Mutating a minibinder against thioredoxin

The target was thioredoxin from Cytophagales: MEVKPSFQEIIQSETPVLVDFYADWCGPCQAMTPVITDFSSEMGELVKVIKINVDTNPAVASTFNVRGIPTFIVFKNGEAVSRQSGMMPVAALRSMVEPHLVK

The starting minibinder was: DSNVRFAFFDSDDEVDVAALRRYQILQRLNEYYYSEGRRTFRRIRRLRREGASPEEIARNIIRFRSLAREYDIVEYLMAEFRARIEARREARRR

Here is the predicted structure of the unmutated complex.
């Protein structure tokens, strides 16, 4: 069994990490699942995508002042470089990460 | 993010001001229902751990479901507003 990296280790990535803050009870969050899947497929290895349940990870949610869901934050080299809350299409997710892609 | 509000509203001041006010109200409701929903969720977990009565747990589940439903409604309304603003911007760029 491999040691699971911490959230802090994951966000140090030079490759942008799109973090989807969600909860199981959130209908709009569930509606984003196919959008996130399409986005992840489109971006391939250019972007890492992870999902953080705010109810089982309250400290992470609090640290980044998540006050609504879904919330999307892009991390690169340990820094939050882009942030947007609410349902959005693939094009909006793309716009959040494109300026930060490793070239 | 507060900057998102200004990005979604432009042009006609009278109409845009009213629309902006409605969206701001929805934002405050969204935050309220999120906060209260999470607080109620944590209370249910605590009550279960402590062996509270089924009646007390049920009351909090009913409250939680109401808060979650209101949260979903507000978020869908906000998403509709954002989509309409984006469609208007796209039409104007032509």
């Amino acid at each position: 069994m491999e040691v699971k990296p911490s959230f802090q280790e994951i966000i140090q990535s030079e490759t942008p990490v799109l973090v989807d803050f969600y909860a199981d009870w959130c209908g709009p969050c569930q509606a984003m699942t196919p959008v996130i899947t399409d986005f992840s497929s489109e971006m391939g290895e250019l972007v890492k995508v992870i999902k953080i349940n705010v109810d089982t990870n309250p400290a992470v949610a609090s640290t980044f002042n998540v006050r609504g869901i879904p919330t999307f934050i892009v991390f690169k080299n340990g820094e939050a470089v882009s942030r947007q809350s609410g349902m959005m299409p693939v094009a909006a997710l793309r716009s959040m990460v494109e300026p930060h892609l490793v070239k | 993010d507060s900057n998102v509000r200004f990005a979604f509203f432009d042009s006609d001041d009278e109409v845009d001001v009213a629309a902006l006010r409605r969206y701001q109200i929805l934002q405050r409701l969204n935050e309220y229902y999120y906060s209260e929903g999470r607080r109620t969720f944590r209370r249910i977990r605590r009550l279960r751990r402590e062996g509270a009565s089924p009646e007390e747990i049920a009351r909090n589940i009913i409250r939680f479901r109401s808060l979650a439903r209101e949260y979903d409604i507000v978020e869908y309304l906000m998403a509709e507003f954002r989509a309409r603003i984006e469609a208007r911007r796209e039409a104007r760029r032509r």

Every structure and outcome described here came from prediction, and none was measured.

1. The mutation R38Y, in the binder's second helix, made the modelled interface deteriorate sharply. In the starting design, Arg38 formed a salt bridge with the target's Asp55, lay against its Val54 and hydrogen-bonded to that residue's backbone. With tyrosine, the binder could not be placed reliably on the target. A neutral, rigid ring was probably a poor substitute for a long, positive side chain beside an aspartate. The starting design remained the current lead.

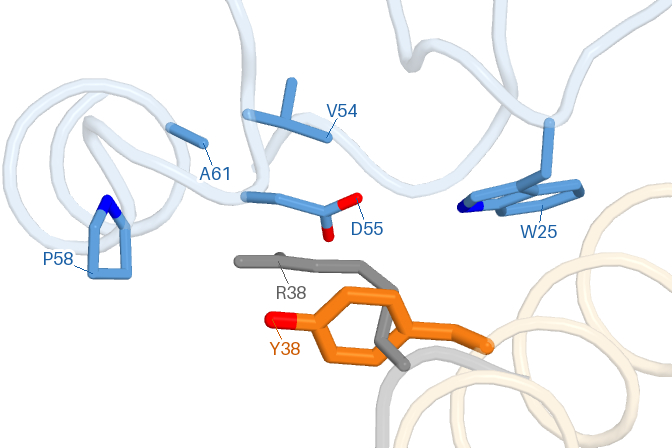
R38Y is shown with the old side chain in gray, the new one in orange, and target residues including Trp25, Val54 and Asp55 in blue. Throughout, dashed lines are the polar contacts of just the one model drawn; the text counts only contacts that most of the models share.

2. A variant combining R38E with R82A, in the third helix, was predicted to bind far more weakly, and its position on the target was uncertain. Glutamate put a negative charge where Arg38 had paired with the target's Asp55, which would be expected to cause repulsion. Alanine removed the side chain that had touched target Gly86 and hydrogen-bonded to the Met87 backbone. The cost could not be divided between the mutations, and both were dropped.

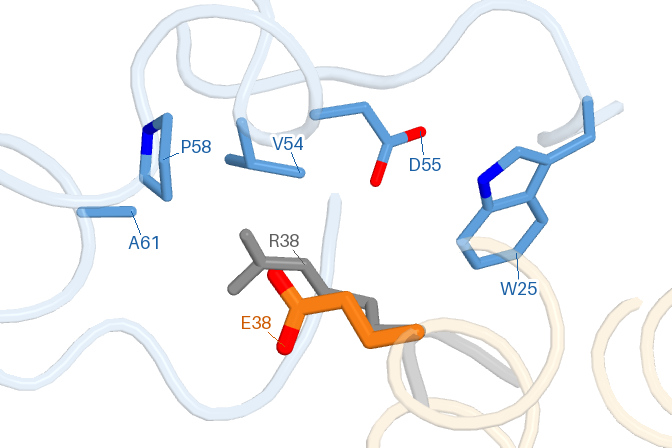
R38E is shown near target Val54 and Asp55, with the variant laid onto the earlier design's pose.

3. With F41H, in the second helix, computed binding went up. Phe41 had rested against the target's Asp55, and histidine did the same, so the contacts alone did not explain the gain. One plausible reading is that a polar ring makes a better neighbor for a carboxylate than a hydrocarbon ring does. This variant became the current lead.

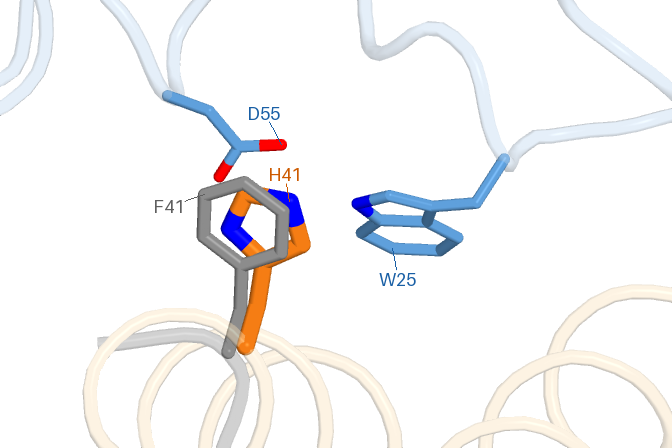
F41H is shown beside target Trp25 and Asp55.

4. The modelled interface improved when A7L, in the first helix, was introduced together with A79F, in the third. Ala79 had only grazed the target's Met87, whereas phenylalanine settled against it, a common pairing of aromatic ring and methionine. Binder position 7 made no lasting contact with the target as either residue. The contacts pointed to Phe79, although an effect of Leu7 on the binder's own fold could not be excluded. Both mutations were carried forward.

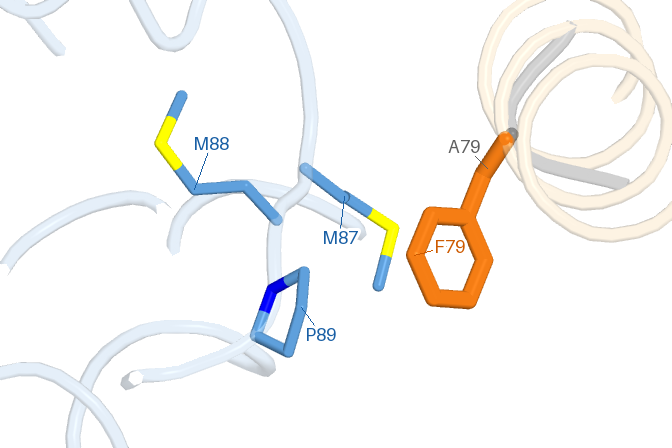
A79F is shown with target Met87, Met88 and Pro89.

5. D1L, at the binder's amino terminus, left computed binding essentially unchanged. Asp1 had brushed the target's Arg83 and Gln84, and leucine found no consistent partner. Such glancing contacts from a chain end apparently contributed little, and the mutation was not kept.

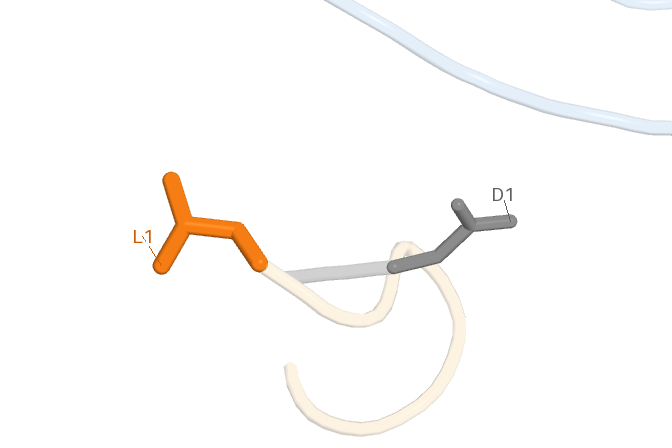
D1L is shown with the old binder laid onto the new pose and no target residue close enough to draw.

6. The pair F64W and D72R, both in the third helix, was computed to be strongly unfavorable. Trp64 lay against the target's Trp25, as Phe64 had. Arg72 stayed in contact with target Pro28 but lacked the hydrogen bond that Asp72 had made to the Gly27 backbone. These two target residues lie at the start of a helix, where exposed backbone amides generally suit a negative side chain better than a positive one. Either the charge reversal or the larger ring could have been responsible, and neither was retained.

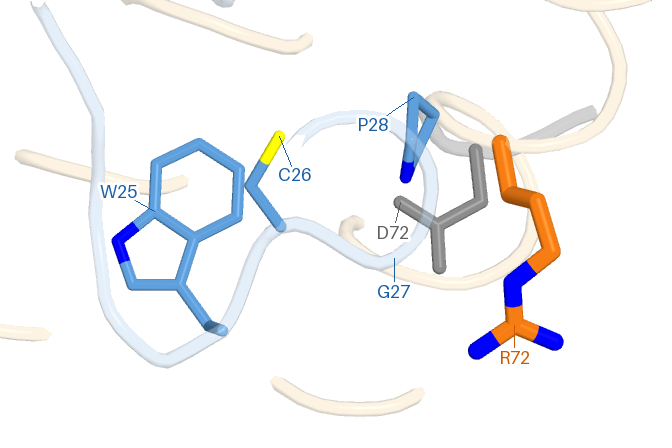
D72R is shown next to target Trp25, Cys26, Gly27 and Pro28.

7. The Y34F variant, altered in the second helix, was predicted to bind about as tightly as the current lead. Tyr34 lay across the target's Trp25 and its loop from Val66 to Ile69. Phenylalanine preserved those contacts and also reached target Val54. This suggested that the ring did most of the work and that the hydroxyl was dispensable in this background. The current lead kept its tyrosine.

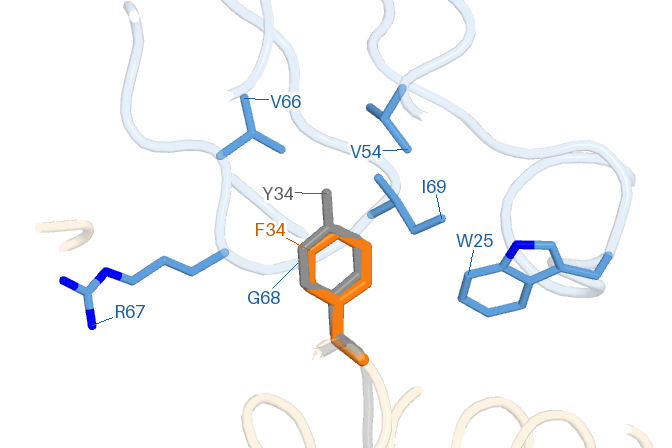
Y34F is shown among target Trp25, Val54 and the loop from Val66 to Ile69.

8. Computed binding went down steeply with D72P. Asp72 had touched the target's Pro28 and hydrogen-bonded to its Gly27 backbone, but the proline variant gave no dependable arrangement of the complex. Proline lacks the amide hydrogen that a helix needs and restricts the backbone, so it may have distorted the binder's third helix, which supplied much of the interface. The mutation was discarded.

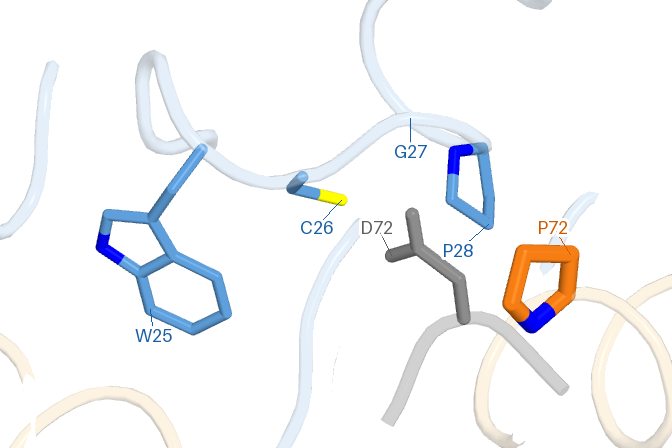
D72P is shown with the target segment from Trp25 to Pro28.

9. R38L was computed to be unfavorable. Leucine only skimmed the target's Trp25, Val54 and Asp55, and could reproduce neither arginine's salt bridge to Asp55 nor its hydrogen bond to the Val54 backbone. Taken with the tyrosine variant, this implied that the site depended on reach and polar chemistry that hydrophobic bulk could not replace. The binder kept Arg38.

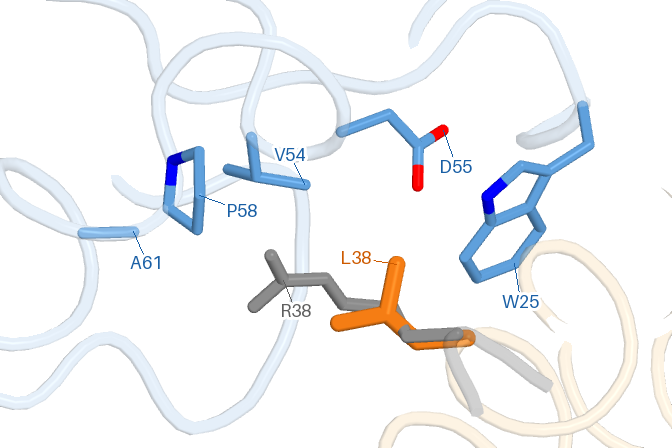
R38L is shown near target Trp25, Val54 and Asp55.

10. After D72T, the modelled interface was neither better nor worse to any clear degree. Threonine maintained the contact with the target's Pro28 while giving up the hydrogen bond to its Gly27 backbone. That bond therefore seemed dispensable, and its loss alone was unlikely to explain the setbacks in the variants carrying Arg72 or Pro72. A small polar residue was apparently enough here, though Asp72 stayed in the current lead.

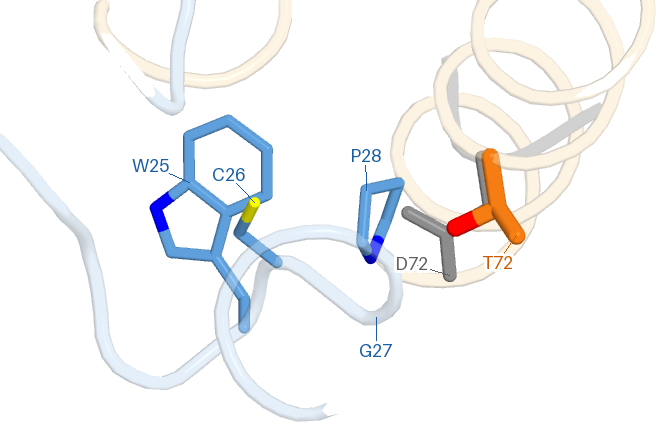
D72T is shown alongside target Trp25, Cys26, Gly27 and Pro28.

11. Combining E31K in the second helix with E75D in the third caused the modelled interface to deteriorate severely. Glu31 had rested against the target's Arg67, which lysine scarcely reached, consistent with repulsion between like charges. Asp75, a methylene shorter than glutamate, still met target Pro28 but lost the hydrogen bond to the Met87 backbone. Elsewhere, binder Phe79 gained contact with target Met88, and binder Tyr34 lost contact with target Val66. Either mutation could have caused the decline, and both were set aside.

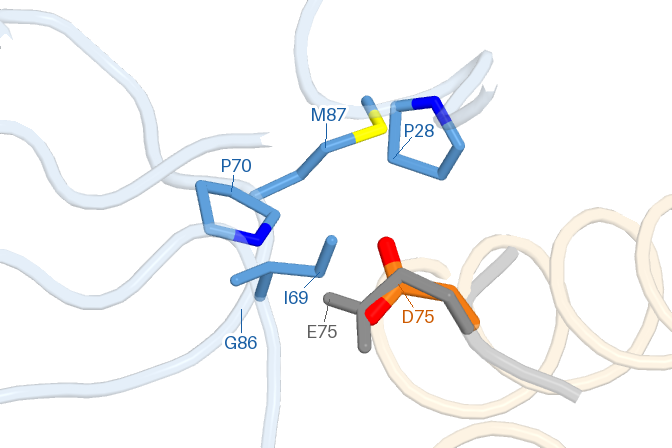
E75D is shown with target Pro28, Ile69, Pro70, Gly86 and Met87.

12. The F79L variant was predicted to bind much more weakly. Leucine still lay against the target's Met87, so no change of partner accounted for the result. A branched aliphatic group probably covered the methionine less effectively than the broad, flat face of phenylalanine. The current lead was unchanged.

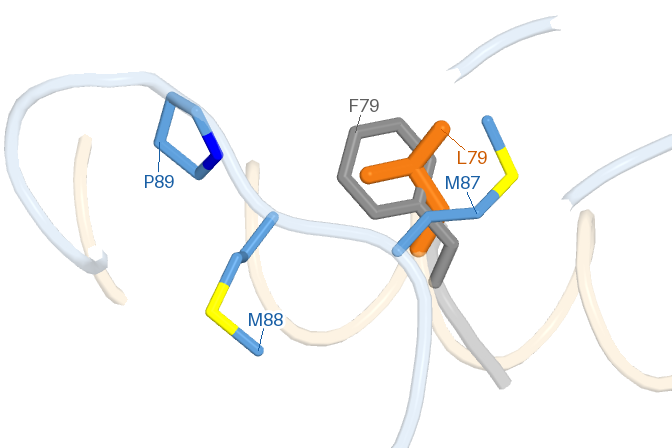
F79L is shown beside target Met87, Met88 and Pro89.

13. With F79M, computed binding went down by a wide margin. Methionine also preserved the contact with the target's Met87, yet its length and flexibility did not make up for the missing ring. Together with the leucine result, this suggested that hydrophobicity alone was insufficient and that aromatic shape mattered. The binder retained Phe79.

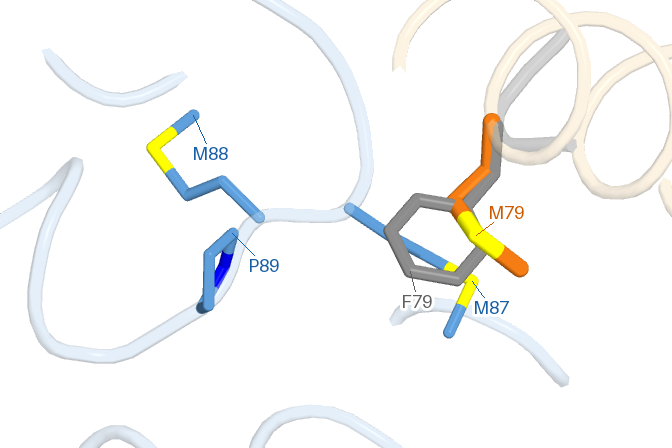
F79M is shown with the target loop from Met87 to Pro89.

14. Introduced together, F64Y and E75Q were computed to be unfavorable. Tyr64 stayed against the target's Trp25 and added a hydrogen bond to it, while binder Ala68 also came into contact with that tryptophan. Gln75 still touched target Pro28, but hydrogen-bonded to the backbone of target Ile69 instead of Met87. New hydrogen bonds thus did not guarantee a gain. Loss of the bond to Met87 recalled the variant containing E75D, but position 75 was not mutated alone in either case. Neither mutation was kept.

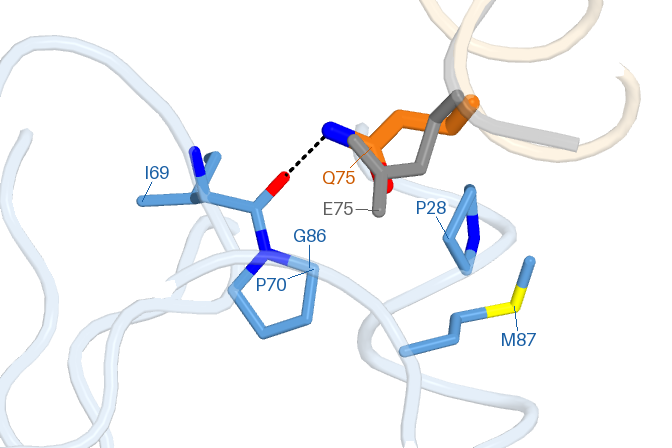
E75Q is shown among target Pro28, Ile69, Pro70, Gly86 and Met87.

15. Y71H, in the third helix, gave a variant predicted to bind more tightly. Histidine preserved tyrosine's contacts with the target's Trp25 and Ile69, including the hydrogen bond to the Ile69 backbone, and additionally reached target Cys26. Binder Tyr34 also gained a hydrogen bond to the backbone of target Val66. The smaller ring may have let the binder sit closer to these loops while still supplying a polar partner. This variant became the current lead.

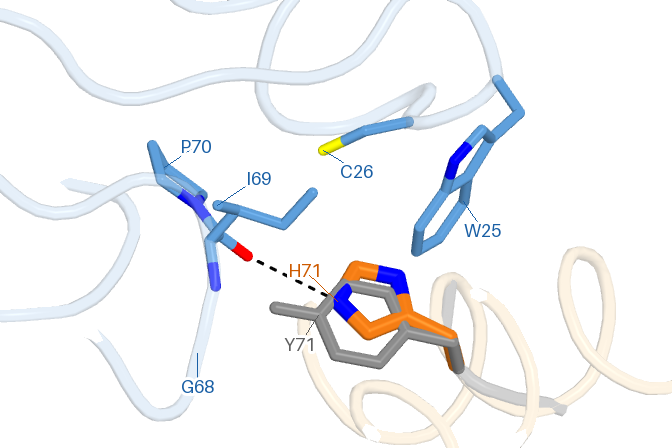
Y71H is shown with target Trp25, Cys26, Gly68, Ile69 and Pro70.

16. V4N, in the first helix, was computed to be roughly neutral. Neither valine nor asparagine made persistent contact with the target, which probably explained why exchanging a hydrophobic side chain for a polar one mattered so little. The mutation was not carried forward.

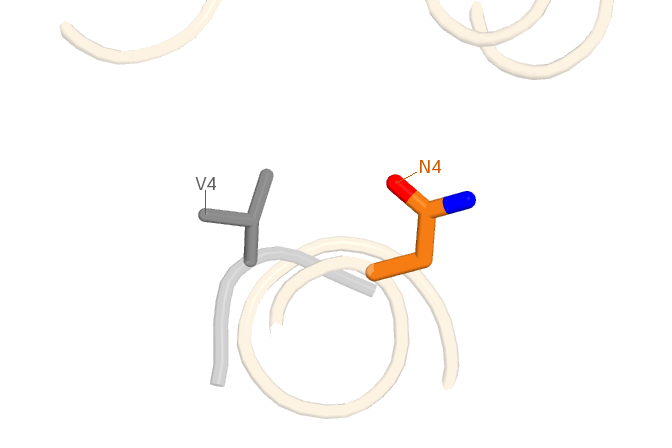
V4N is shown with the old binder laid onto the new pose and no target residue near enough to appear.

17. Computed binding held about level with H41N and Y76L, in the second and third helices respectively. Asn41 hydrogen-bonded to the target's Asp55, against which histidine had simply rested. Leu76 kept tyrosine's contact with target Met87 but lost the one with target Pro28. Both mutations may have been harmless, or a gain at one site may have offset a loss at the other. The current lead stood.

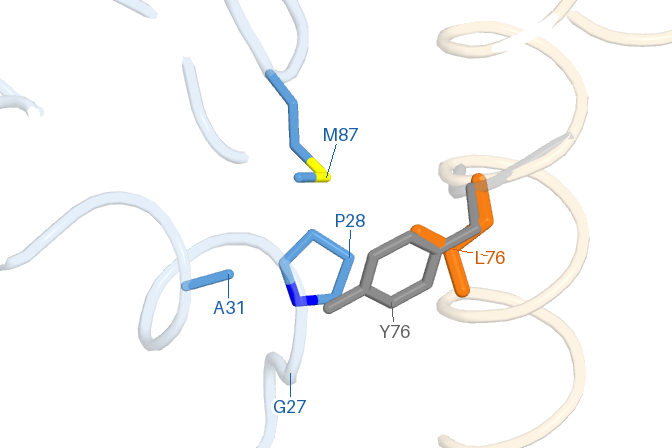
Y76L is shown near target Gly27, Pro28, Ala31 and Met87.

The best design overall was variant 15, which carried A7L, F41H, Y71H and A79F. It was predicted to bind far more tightly than the starting design, and its interface was modelled with confidence.

Its sequence was: DSNVRFLFFDSDDEVDVAALRRYQILQRLNEYYYSEGRRTHRRIRRLRREGASPEEIARNIIRFRSLAREHDIVEYLMFEFRARIEARREARRR

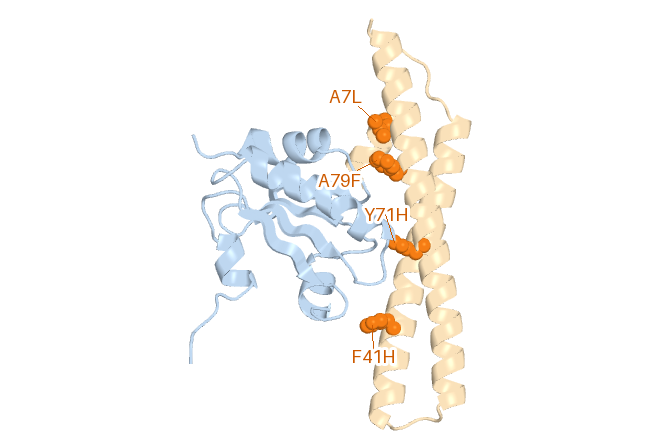
The whole final complex is shown with the target in pale blue, the binder in pale orange, and the side chains that differ from the start as orange spheres.

The predictions favored a binder that surrounded the target's Trp25 and nearby loops with rings and supplied polar partners for their backbone. On the binder's second helix, they favored arginine at position 38, paired with target Asp55, and histidine over phenylalanine at position 41 beside the same aspartate. An aromatic ring at position 34 covered the target loop from Val66 to Ile69, with the hydroxyl optional at least before Y71H. Binder Glu31 formed a salt bridge with target Arg67 in the final model.

On the third helix, the clearest preferences were histidine at position 71, against target Trp25, Cys26 and Ile69, and phenylalanine at position 79, against target Met87. Position 72 accepted a small polar residue, either aspartate or threonine. Binder Phe64 on target Trp25, and binder Glu75, Tyr76 and Arg82 around target Met87, completed the interface, although these positions, like 31, were mutated only in pairs.

The predictions argued against replacing the binder's Arg38, putting proline at position 72, or exchanging the ring at position 79 for an aliphatic chain. Less certainly, because the evidence came from paired mutations, they also disfavored reversing charges at the interface and shortening or neutralizing the binder's Glu75.